The starting design is an antibody Fv that sits across helices and loops of a bacterial target, the large polyvalent protein associated domain-containing protein.

Target sequence: MKDERGLYYHPFPQNTHVRMYVRETGEGTCFRLWNSDDPNLWEEHGWVSYDAIRQASAMYKGEGFNPNEAYDIEVARELLRKTS

Starting Fv: VH: QVQLVQSGAEVKKPGSSVKVSCKASGGGFSFSRYEYSWVRQAPGQGLEWMGGIYPKYDFTNYAQKFQGRVTITADESTSTAYMELSSLRSEDTAVYYCARGSVTYGMDVWGQGTTVTVSS VL: DIQMTQSPSSVSTSVGDRVTITCRASQDIELNLAWYQQKPGKAPKLLIYDADDLESGVPSRFSGSGSGTDFTLTISTLQPEDFATYYCQQNYDYPYTFGGGTKVDIK

Computed backbone of the complex, before any changes:
């Protein structure tokens, strides 16, 4: 899918208000979260490389929702492949 | 390449049920990651979306017209989606397709179709 | 439910002609529109996704345009293999819905 922010997928198909945007950069595949119910989310957070996500995931010890479940590198690579 | 192979044609009586299978196969794909939709086409008519399933999320949706008569399920161990339609009527005579939604949500892979004939 | 209104319902045309098919959504669907080709006795085939992106292996004479509520499929130079029925479909919100179809026939 795409809009003015770029290519995206729904990380949670039951909640289409959440969009995960993807792009390819010199730092590799990057992700950025958007939520129509939290309009500040996009502005408060920038693009995050997959490498940074993997490093943060290796250190994640929190309870409840693991934010790394929203980042799907295989979907992101397929989206970017179809548009390149 | 991913392929969708559907079960064979069926002839049914009014008031009975039908269950159509859709087996996904092909190297290197994840069955549960994609949405599988059921789309029917009556003779000489257009395409009609019935519902779909995301197996990874156990998330199903149905078009309101079929709510209460259709049940869509998936078996991840066999990479197979199923659609069961109950209380069959003559107007349910159609070709029933399964289709996979791509990462762009276009239905990029389709089964060959299953003809269901409902006659008295 | 989002209604998809497709026009014309049929067109008689010749090889080499430019064909334009329109699709209108009952509400804003952004770019969440796909186009399919279907030949008799065959499953539909995806042509275009995200309103204007060409599916791999689809000839460049096919193009899509539009956003919001009004969308167009264009065949720039009709070929003999393009005689088929064409459907638009929205994937913006459940239930997904198709247009009524446009049959492209030889004149």
């Amino acid at each position: 899918m795409k809009d003015e922010r770029g290519l995206y997928y729904h990380p949670f198909p039951q909640n289409t208000h959440v969009r995960m945007y993807v792009r390819e950069t010199g730092e590799g595949t990057c992700f950025r979260l958007w939520n129509s119910d939290d309009p500040n989310l996009w502005e408060e957070h920038g693009w995050v490389s997959y490498d940074a996500i993997r490093q943060a995931s290796a250190m994640y010890k929190g309870e409840g929702f693991n934010p790394n479940e929203a980042y799907d590198i295989e979907v992101a690579r397929e989206l970017l492949r179809k548009t390149s | 390449q991913v392929q969708l192979v559907q079960s064979g044609a069926e002839v049914k009586k009014p008031g009975s049920s039908v269950k159509v299978s859709c087996k996904a196969s092909g190297g290197g794909f994840s069955f549960s990651r994609y949405e599988y939709s059921w789309v029917r086409q009556a003779p000489g008519q257009g395409l009609e979306w019935m519902g779909g399933i995301y197996p990874k999320y156990d998330f199903t949706n149905y078009a309101q017209k079929f709510q209460g008569r259709v049940t869509i399920t998936a078996d991840e161990s066999t990479s197979t989606a199923y659609m069961e339609l109950s209380s069959l009527r003559s107007e349910d005579t159609a070709v029933y397709y399964c289709a996979r939604g791509s990462v762009t949500y276009g239905m990029d892979v389709w089964g060959q179709g299953t003809t269901v004939t409902v006659s008295s | 439910d989002i209604q998809m209104t497709q026009s014309p319902s049929s067109v008689s045309t010749s090889v080499g002609d430019r064909v334009t098919i329109t699709c209108r959504a009952s509400q804003d669907i952004e770019l969440n529109l796909a186009w399919y080709q279907q030949k008799p006795g065959k499953a539909p085939k995806l042509l275009i996704y995200d309103a204007d992106d060409l599916e791999s292996g689809v000839p460049s004479r096919f193009s899509g345009s539009g956003s919001g509520t009004d969308f167009t499929l264009t065949i720039s130079t009709l070929q003999p293999e393009d005689f088929a029925t064409y459907y638009c479909q929205q994937n913006y919100d459940y239930p997904y819905t198709f247009g009524g179809g446009t049959k492209v026939d030889i004149k």

All structures and binding effects here are computed, not measured. Numbering runs sequentially along each chain, and residues without a VH or VL label are the target's.

VH Y54, Y57 and F59 gather around the target's loop residue P13, while VH V103 lies against helical V75, E78 and L79. VL attends to two lysines: VL D50, D52 and D53 surround K2, and VL Y49 and E55 hold K82. Each variant is built on the best design so far, the baseline.

With VH Y57->M + VL D50->E, predicted binding falls far below the baseline. The original residues touch P13 and the M1–K2 terminus, respectively, but the variant cannot be placed reliably on the target, so there are no new contacts to explain the loss.

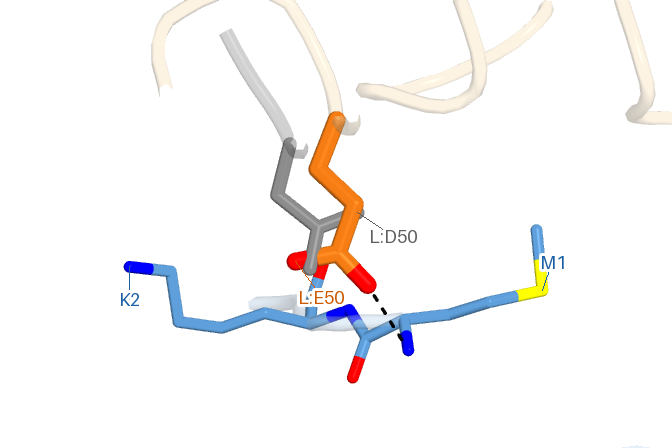
VL D50->E beside M1 and K2, with the old side chain gray, the new one orange and target residues blue. In every panel, a dashed line is a polar contact in that particular model; the description keeps to bonds found in a majority of the models.

The VL Y49->F + VL D50->A form is predicted to grip much less tightly. Both positions still touch their lysines, but their hydrogen bonds to the backbones of K82 and M1 disappear. Nonpolar contact alone may be a poor replacement at one or both sites.

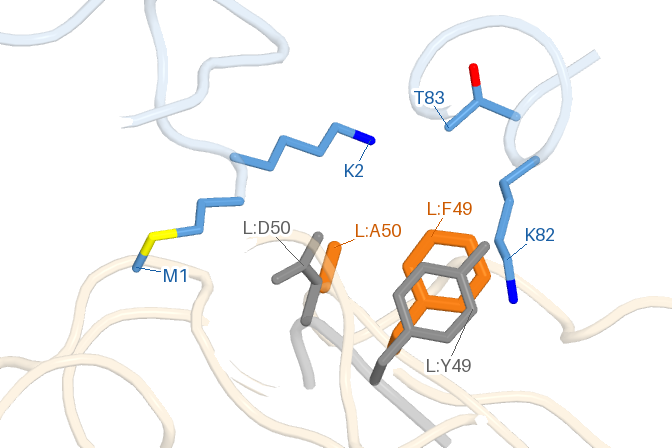
VL Y49->F + VL D50->A with M1, K2, K82 and T83.

If VH E35->Q + VH Y57->H goes in, the baseline is expected to be outperformed. The histidine stays against P13 and adds a hydrogen bond to the P11 backbone, while VL Y94 gains one to the P13 backbone. These bonds plausibly secure the loop, though VH Q35 could help without steadily touching the target. Both substitutions carry forward.

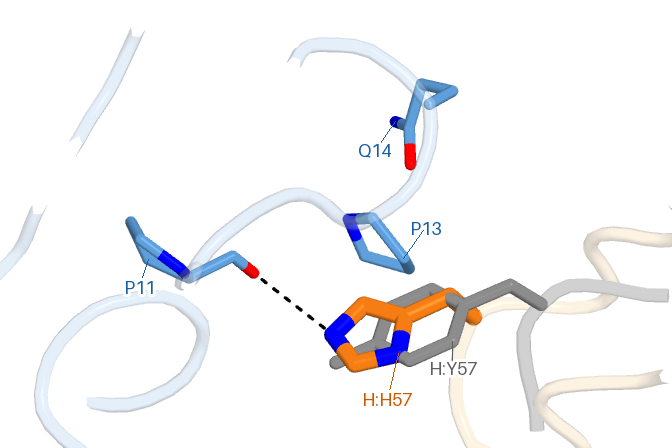
VH Y57->H beside P11, P13 and Q14.

Modelled binding moves down after VH R33->H + VH V103->Y. The arginine's salt bridges, to D72 and E74 in this baseline, give way to a hydrogen bond with D72. The tyrosine keeps V75 but loses E78 and L79, and neighbouring loop contacts rearrange. Lost charge and excess bulk are both plausible causes.

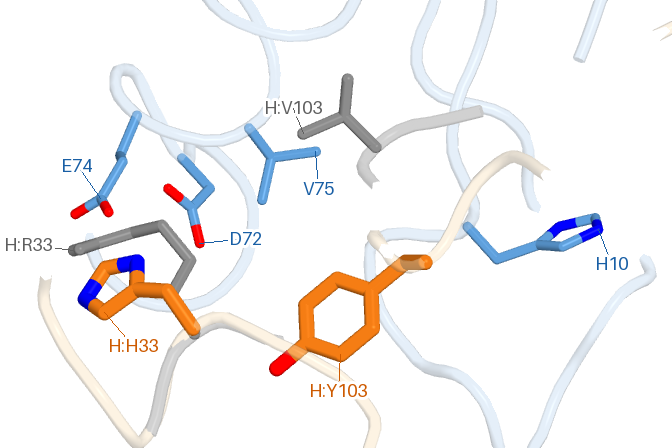
VH R33->H + VH V103->Y near H10, D72, E74 and V75, with the old binder superposed on the new pose.

The VH V103->F + VL D50->N form holds less tightly in the prediction. Phenylalanine misses L79, which valine reaches, and VH R33 loses its bridge to E74. Asparagine still lies against M1 and K2, but offers that positive region no complementary charge.

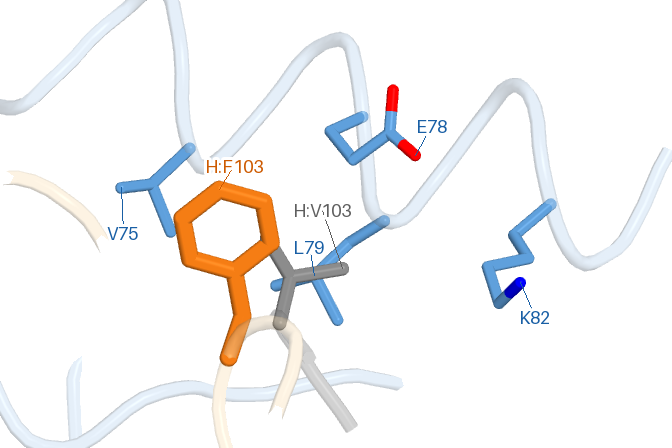
VH V103->F with V75, E78, L79 and K82.

Against VL D50->Q + VL D53->Q, the baseline is predicted to be much the better binder. VL Q50 hydrogen-bonds to the M1 backbone, but K2 loses its salt bridges to both VL D53 and the unchanged VL D52. The backbone bonds at P11 and P13 also go, suggesting that neutralizing this patch unsettles the wider interface.

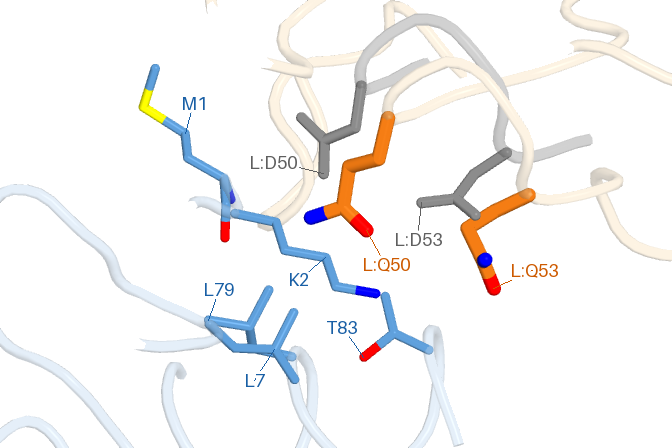
VL D50->Q + VL D53->Q with M1, K2, L7, L79 and T83.

After VH G101->L + VL L31->Y, computed binding moves up. The tyrosine extends the old K2 contact to D3, and the VL D50 backbone gains a hydrogen bond to K2, although bonds to the H10, P11 and P13 backbones are lost. The broader ring may cover the terminus better, while VH L101, with no stable target contact, may stiffen its loop. Both join the baseline.

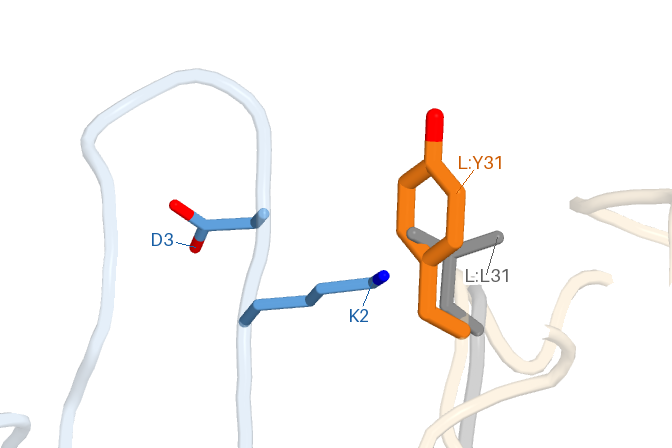
VL L31->Y beside K2 and D3.

The VH Y105->I + VL Y49->K form has a far weaker predicted grip. Isoleucine keeps M1 but loses H10. The new lysine gives up the hold on K82, which also parts from VH T104 and VL E55, perhaps through repulsion between like charges. The bridge from VL D53 to K2 breaks too.

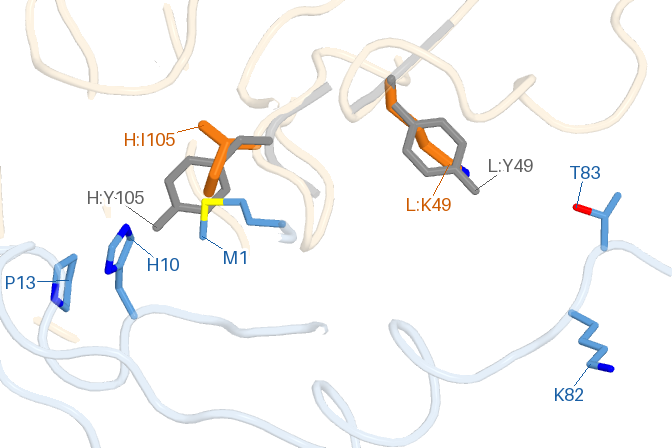
VH Y105->I + VL Y49->K with M1, H10, P13, K82 and T83.

With VH Y105->D + VL D52->R, the baseline is expected to remain the better binder. Aspartate no longer reaches H10, and the charge reversal in VL removes a salt bridge to K2. An arginine probably sits poorly in a patch that receives a lysine.

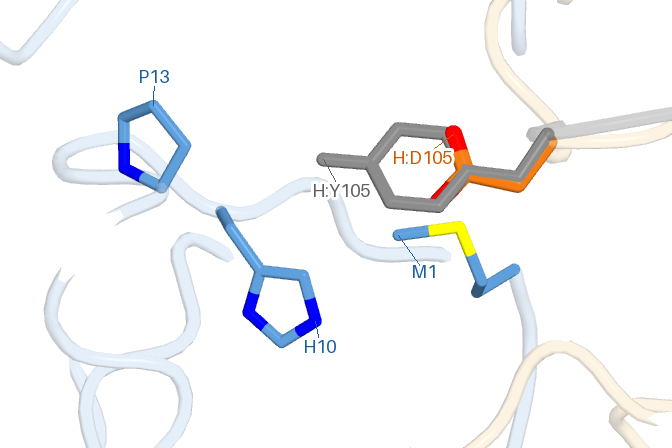
VH Y105->D with M1, H10 and P13.

Predicted binding hardly moves after VH F59->L + VL D53->S, and the baseline stays. Leucine covers P13 and Q14 as phenylalanine does, so an aromatic ring seems unnecessary there. Serine only grazes K2, suggesting that this salt bridge is dispensable while VL D50 and D52 remain.

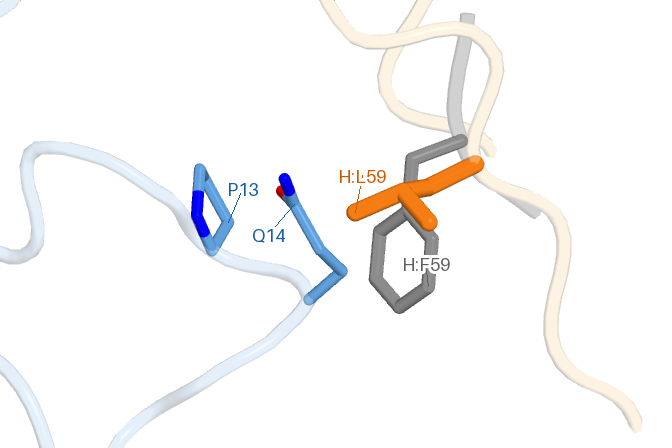
VH F59->L beside P13 and Q14.

The VH Y105->A + VL Y49->F form is modelled to grip about as tightly, and is not adopted. Alanine gives up H10 and most of the M1 contact, while phenylalanine stays against K82 without the hydrogen bond. Neither the VH ring nor the VL hydroxyl looks essential, which points to the partner substitutions in the earlier VH Y105 variants.

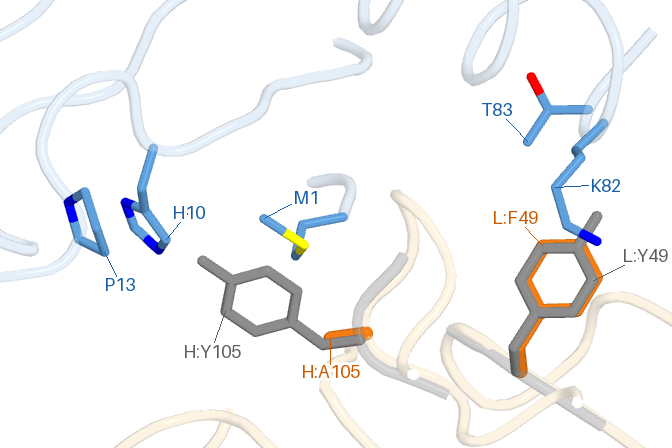
VH Y105->A + VL Y49->F with M1, H10, P13, K82 and T83.

If VH Y105->N + VL D50->A is made, the baseline keeps the predicted advantage. Asparagine only brushes M1, much like the tolerated alanine at that position. The likelier cost is VL A50, which keeps its backbone bond to K2 but loses the charge and the close fit against M1 and K2.

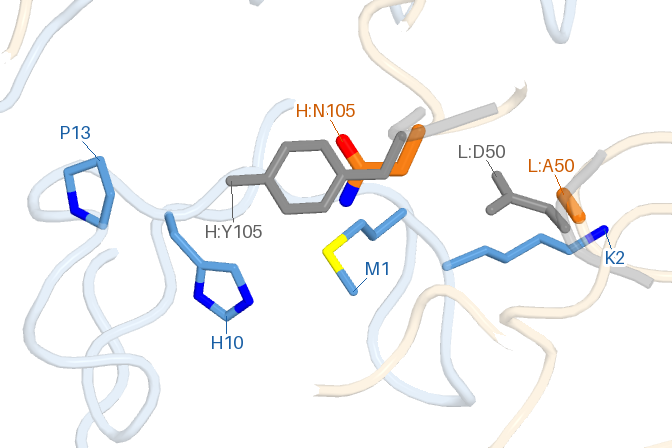
VH Y105->N + VL D50->A with M1, K2, H10 and P13.

Computed binding declines with VL N32->V + VL D52->M. Valine meets M1 more fully than asparagine does, but methionine replaces a salt bridge to K2 with simple packing, and the VL D50 backbone bond goes. Hydrophobic contact apparently does not repay the lost polar interactions.

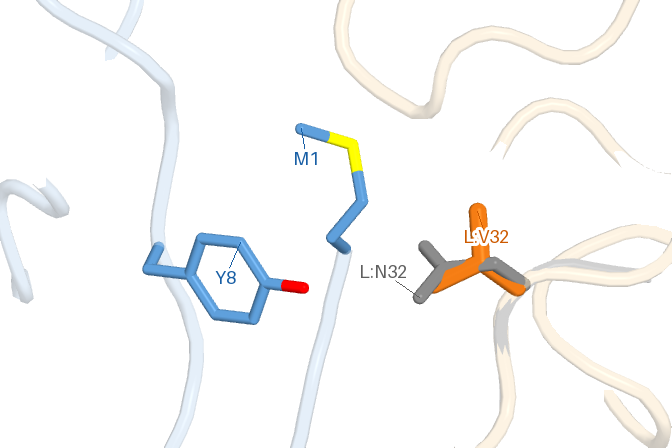
VL N32->V beside M1 and Y8.

The VH Y54->L + VL D50->M form is predicted to hold less tightly. Leucine preserves the P13 contact, and methionine reaches beyond M1 and K2 to L7 and T83. The charge and the backbone bond to K2 are gone, however, and may matter more than the extra reach.

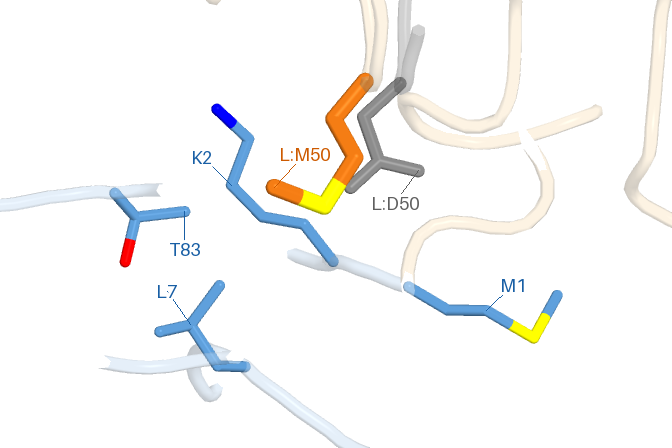
VL D50->M with M1, K2, L7 and T83.

Set against VL Y31->R + VL Y49->P, the baseline is expected to bind far better. Arginine loses D3 and puts a positive charge next to K2. Proline abandons K82 and may distort the backbone, since neighbouring VL D50 also lets go of K2.

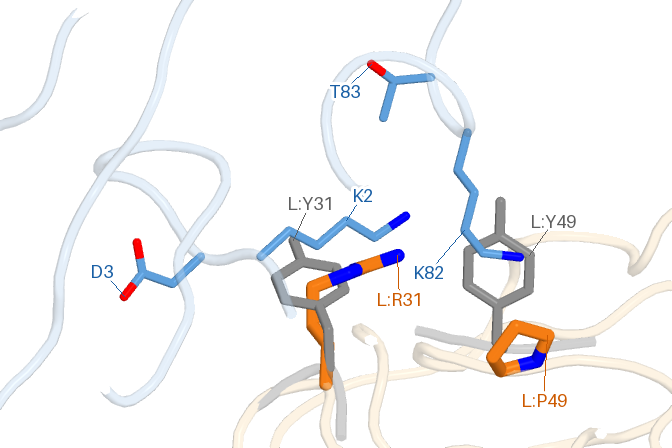
VL Y31->R + VL Y49->P with K2, D3, K82 and T83.

After VH K56->H + VL Y49->F, modelled binding is about level, leaving the baseline in place. Histidine drops the salt bridge that VH K56 makes with D72 in this baseline, and phenylalanine rests on K82 and T83. That bridge seems expendable, as the hydroxyl does again.

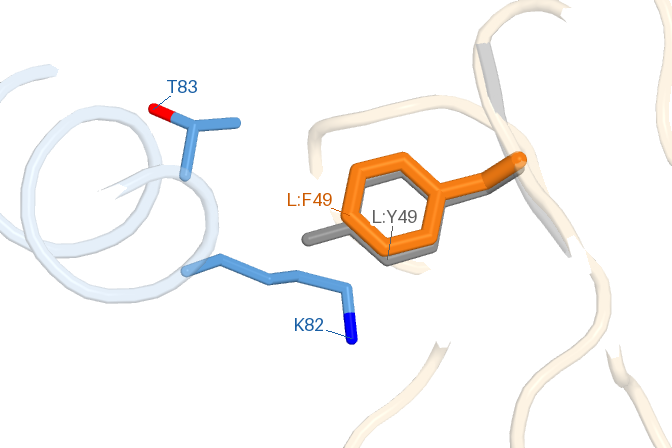
VL Y49->F beside K82 and T83.

The VL Y49->Q + VL D50->I form grips much less tightly in the model. Glutamine scarcely reaches K82, isoleucine keeps K2 but loses M1, and the VL D52 salt bridge breaks. New contacts from VL E30 and Y31 apparently cannot offset disruption at both lysines.

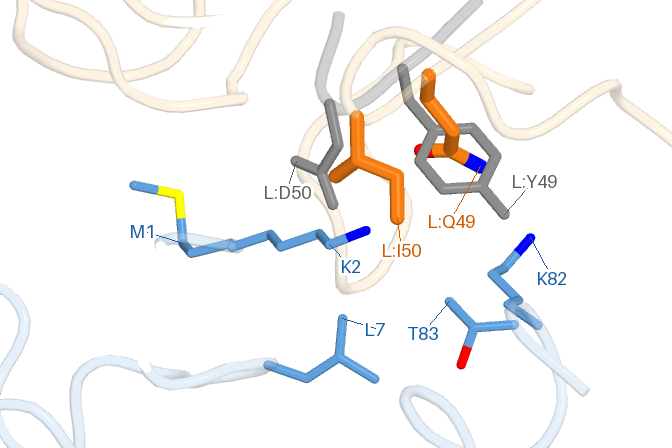
VL Y49->Q + VL D50->I with M1, K2, L7, K82 and T83.

The best design overall carries VH E35->Q + VH Y57->H + VH G101->L + VL L31->Y, and is predicted to bind far better than the start, with a confidently modelled interface.

Final Fv: VH: QVQLVQSGAEVKKPGSSVKVSCKASGGGFSFSRYQYSWVRQAPGQGLEWMGGIYPKHDFTNYAQKFQGRVTITADESTSTAYMELSSLRSEDTAVYYCARLSVTYGMDVWGQGTTVTVSS VL: DIQMTQSPSSVSTSVGDRVTITCRASQDIEYNLAWYQQKPGKAPKLLIYDADDLESGVPSRFSGSGSGTDFTLTISTLQPEDFATYYCQQNYDYPYTFGGGTKVDIK

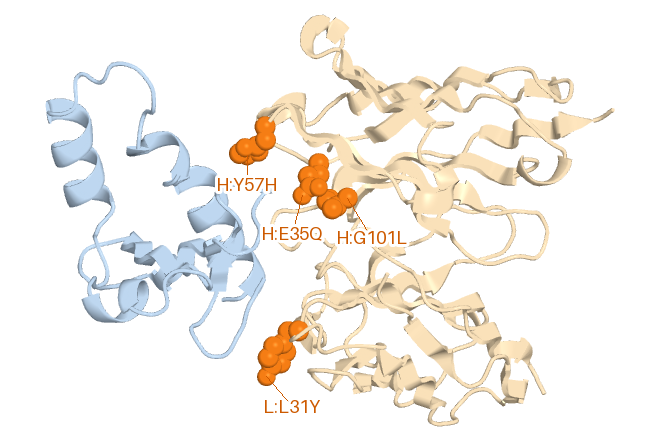
The final complex, with the target pale blue, the binder pale orange and side chains that differ from the start as orange spheres.

Because the substitutions come in pairs, preferences at single positions are inferences. The predictions most consistently favor acidic side chains around M1 and K2, especially VL D50 and D52: every variant replacing either does worse, whereas VL D53 tolerates serine. Against K82 they favor an aromatic ring at VL 49, either tyrosine or phenylalanine, with VL E55 supplying a salt bridge.

On the helical surface, they favor compact VH V103 together with positively charged VH R33. The P13 loop suits a cluster of rings and nonpolar side chains at VH 54, 57 and 59. Predicted gains come from VH H57 paired with VH Q35, and from VL Y31 over K2 and D3 paired with VH L101, while VH K56, F59 and Y105 allow some latitude. The changes to avoid are large aromatics at VH 103, loss of the VL 49 ring, positive charge beside either target lysine, and trading VL D50 or D52 for hydrophobic contact.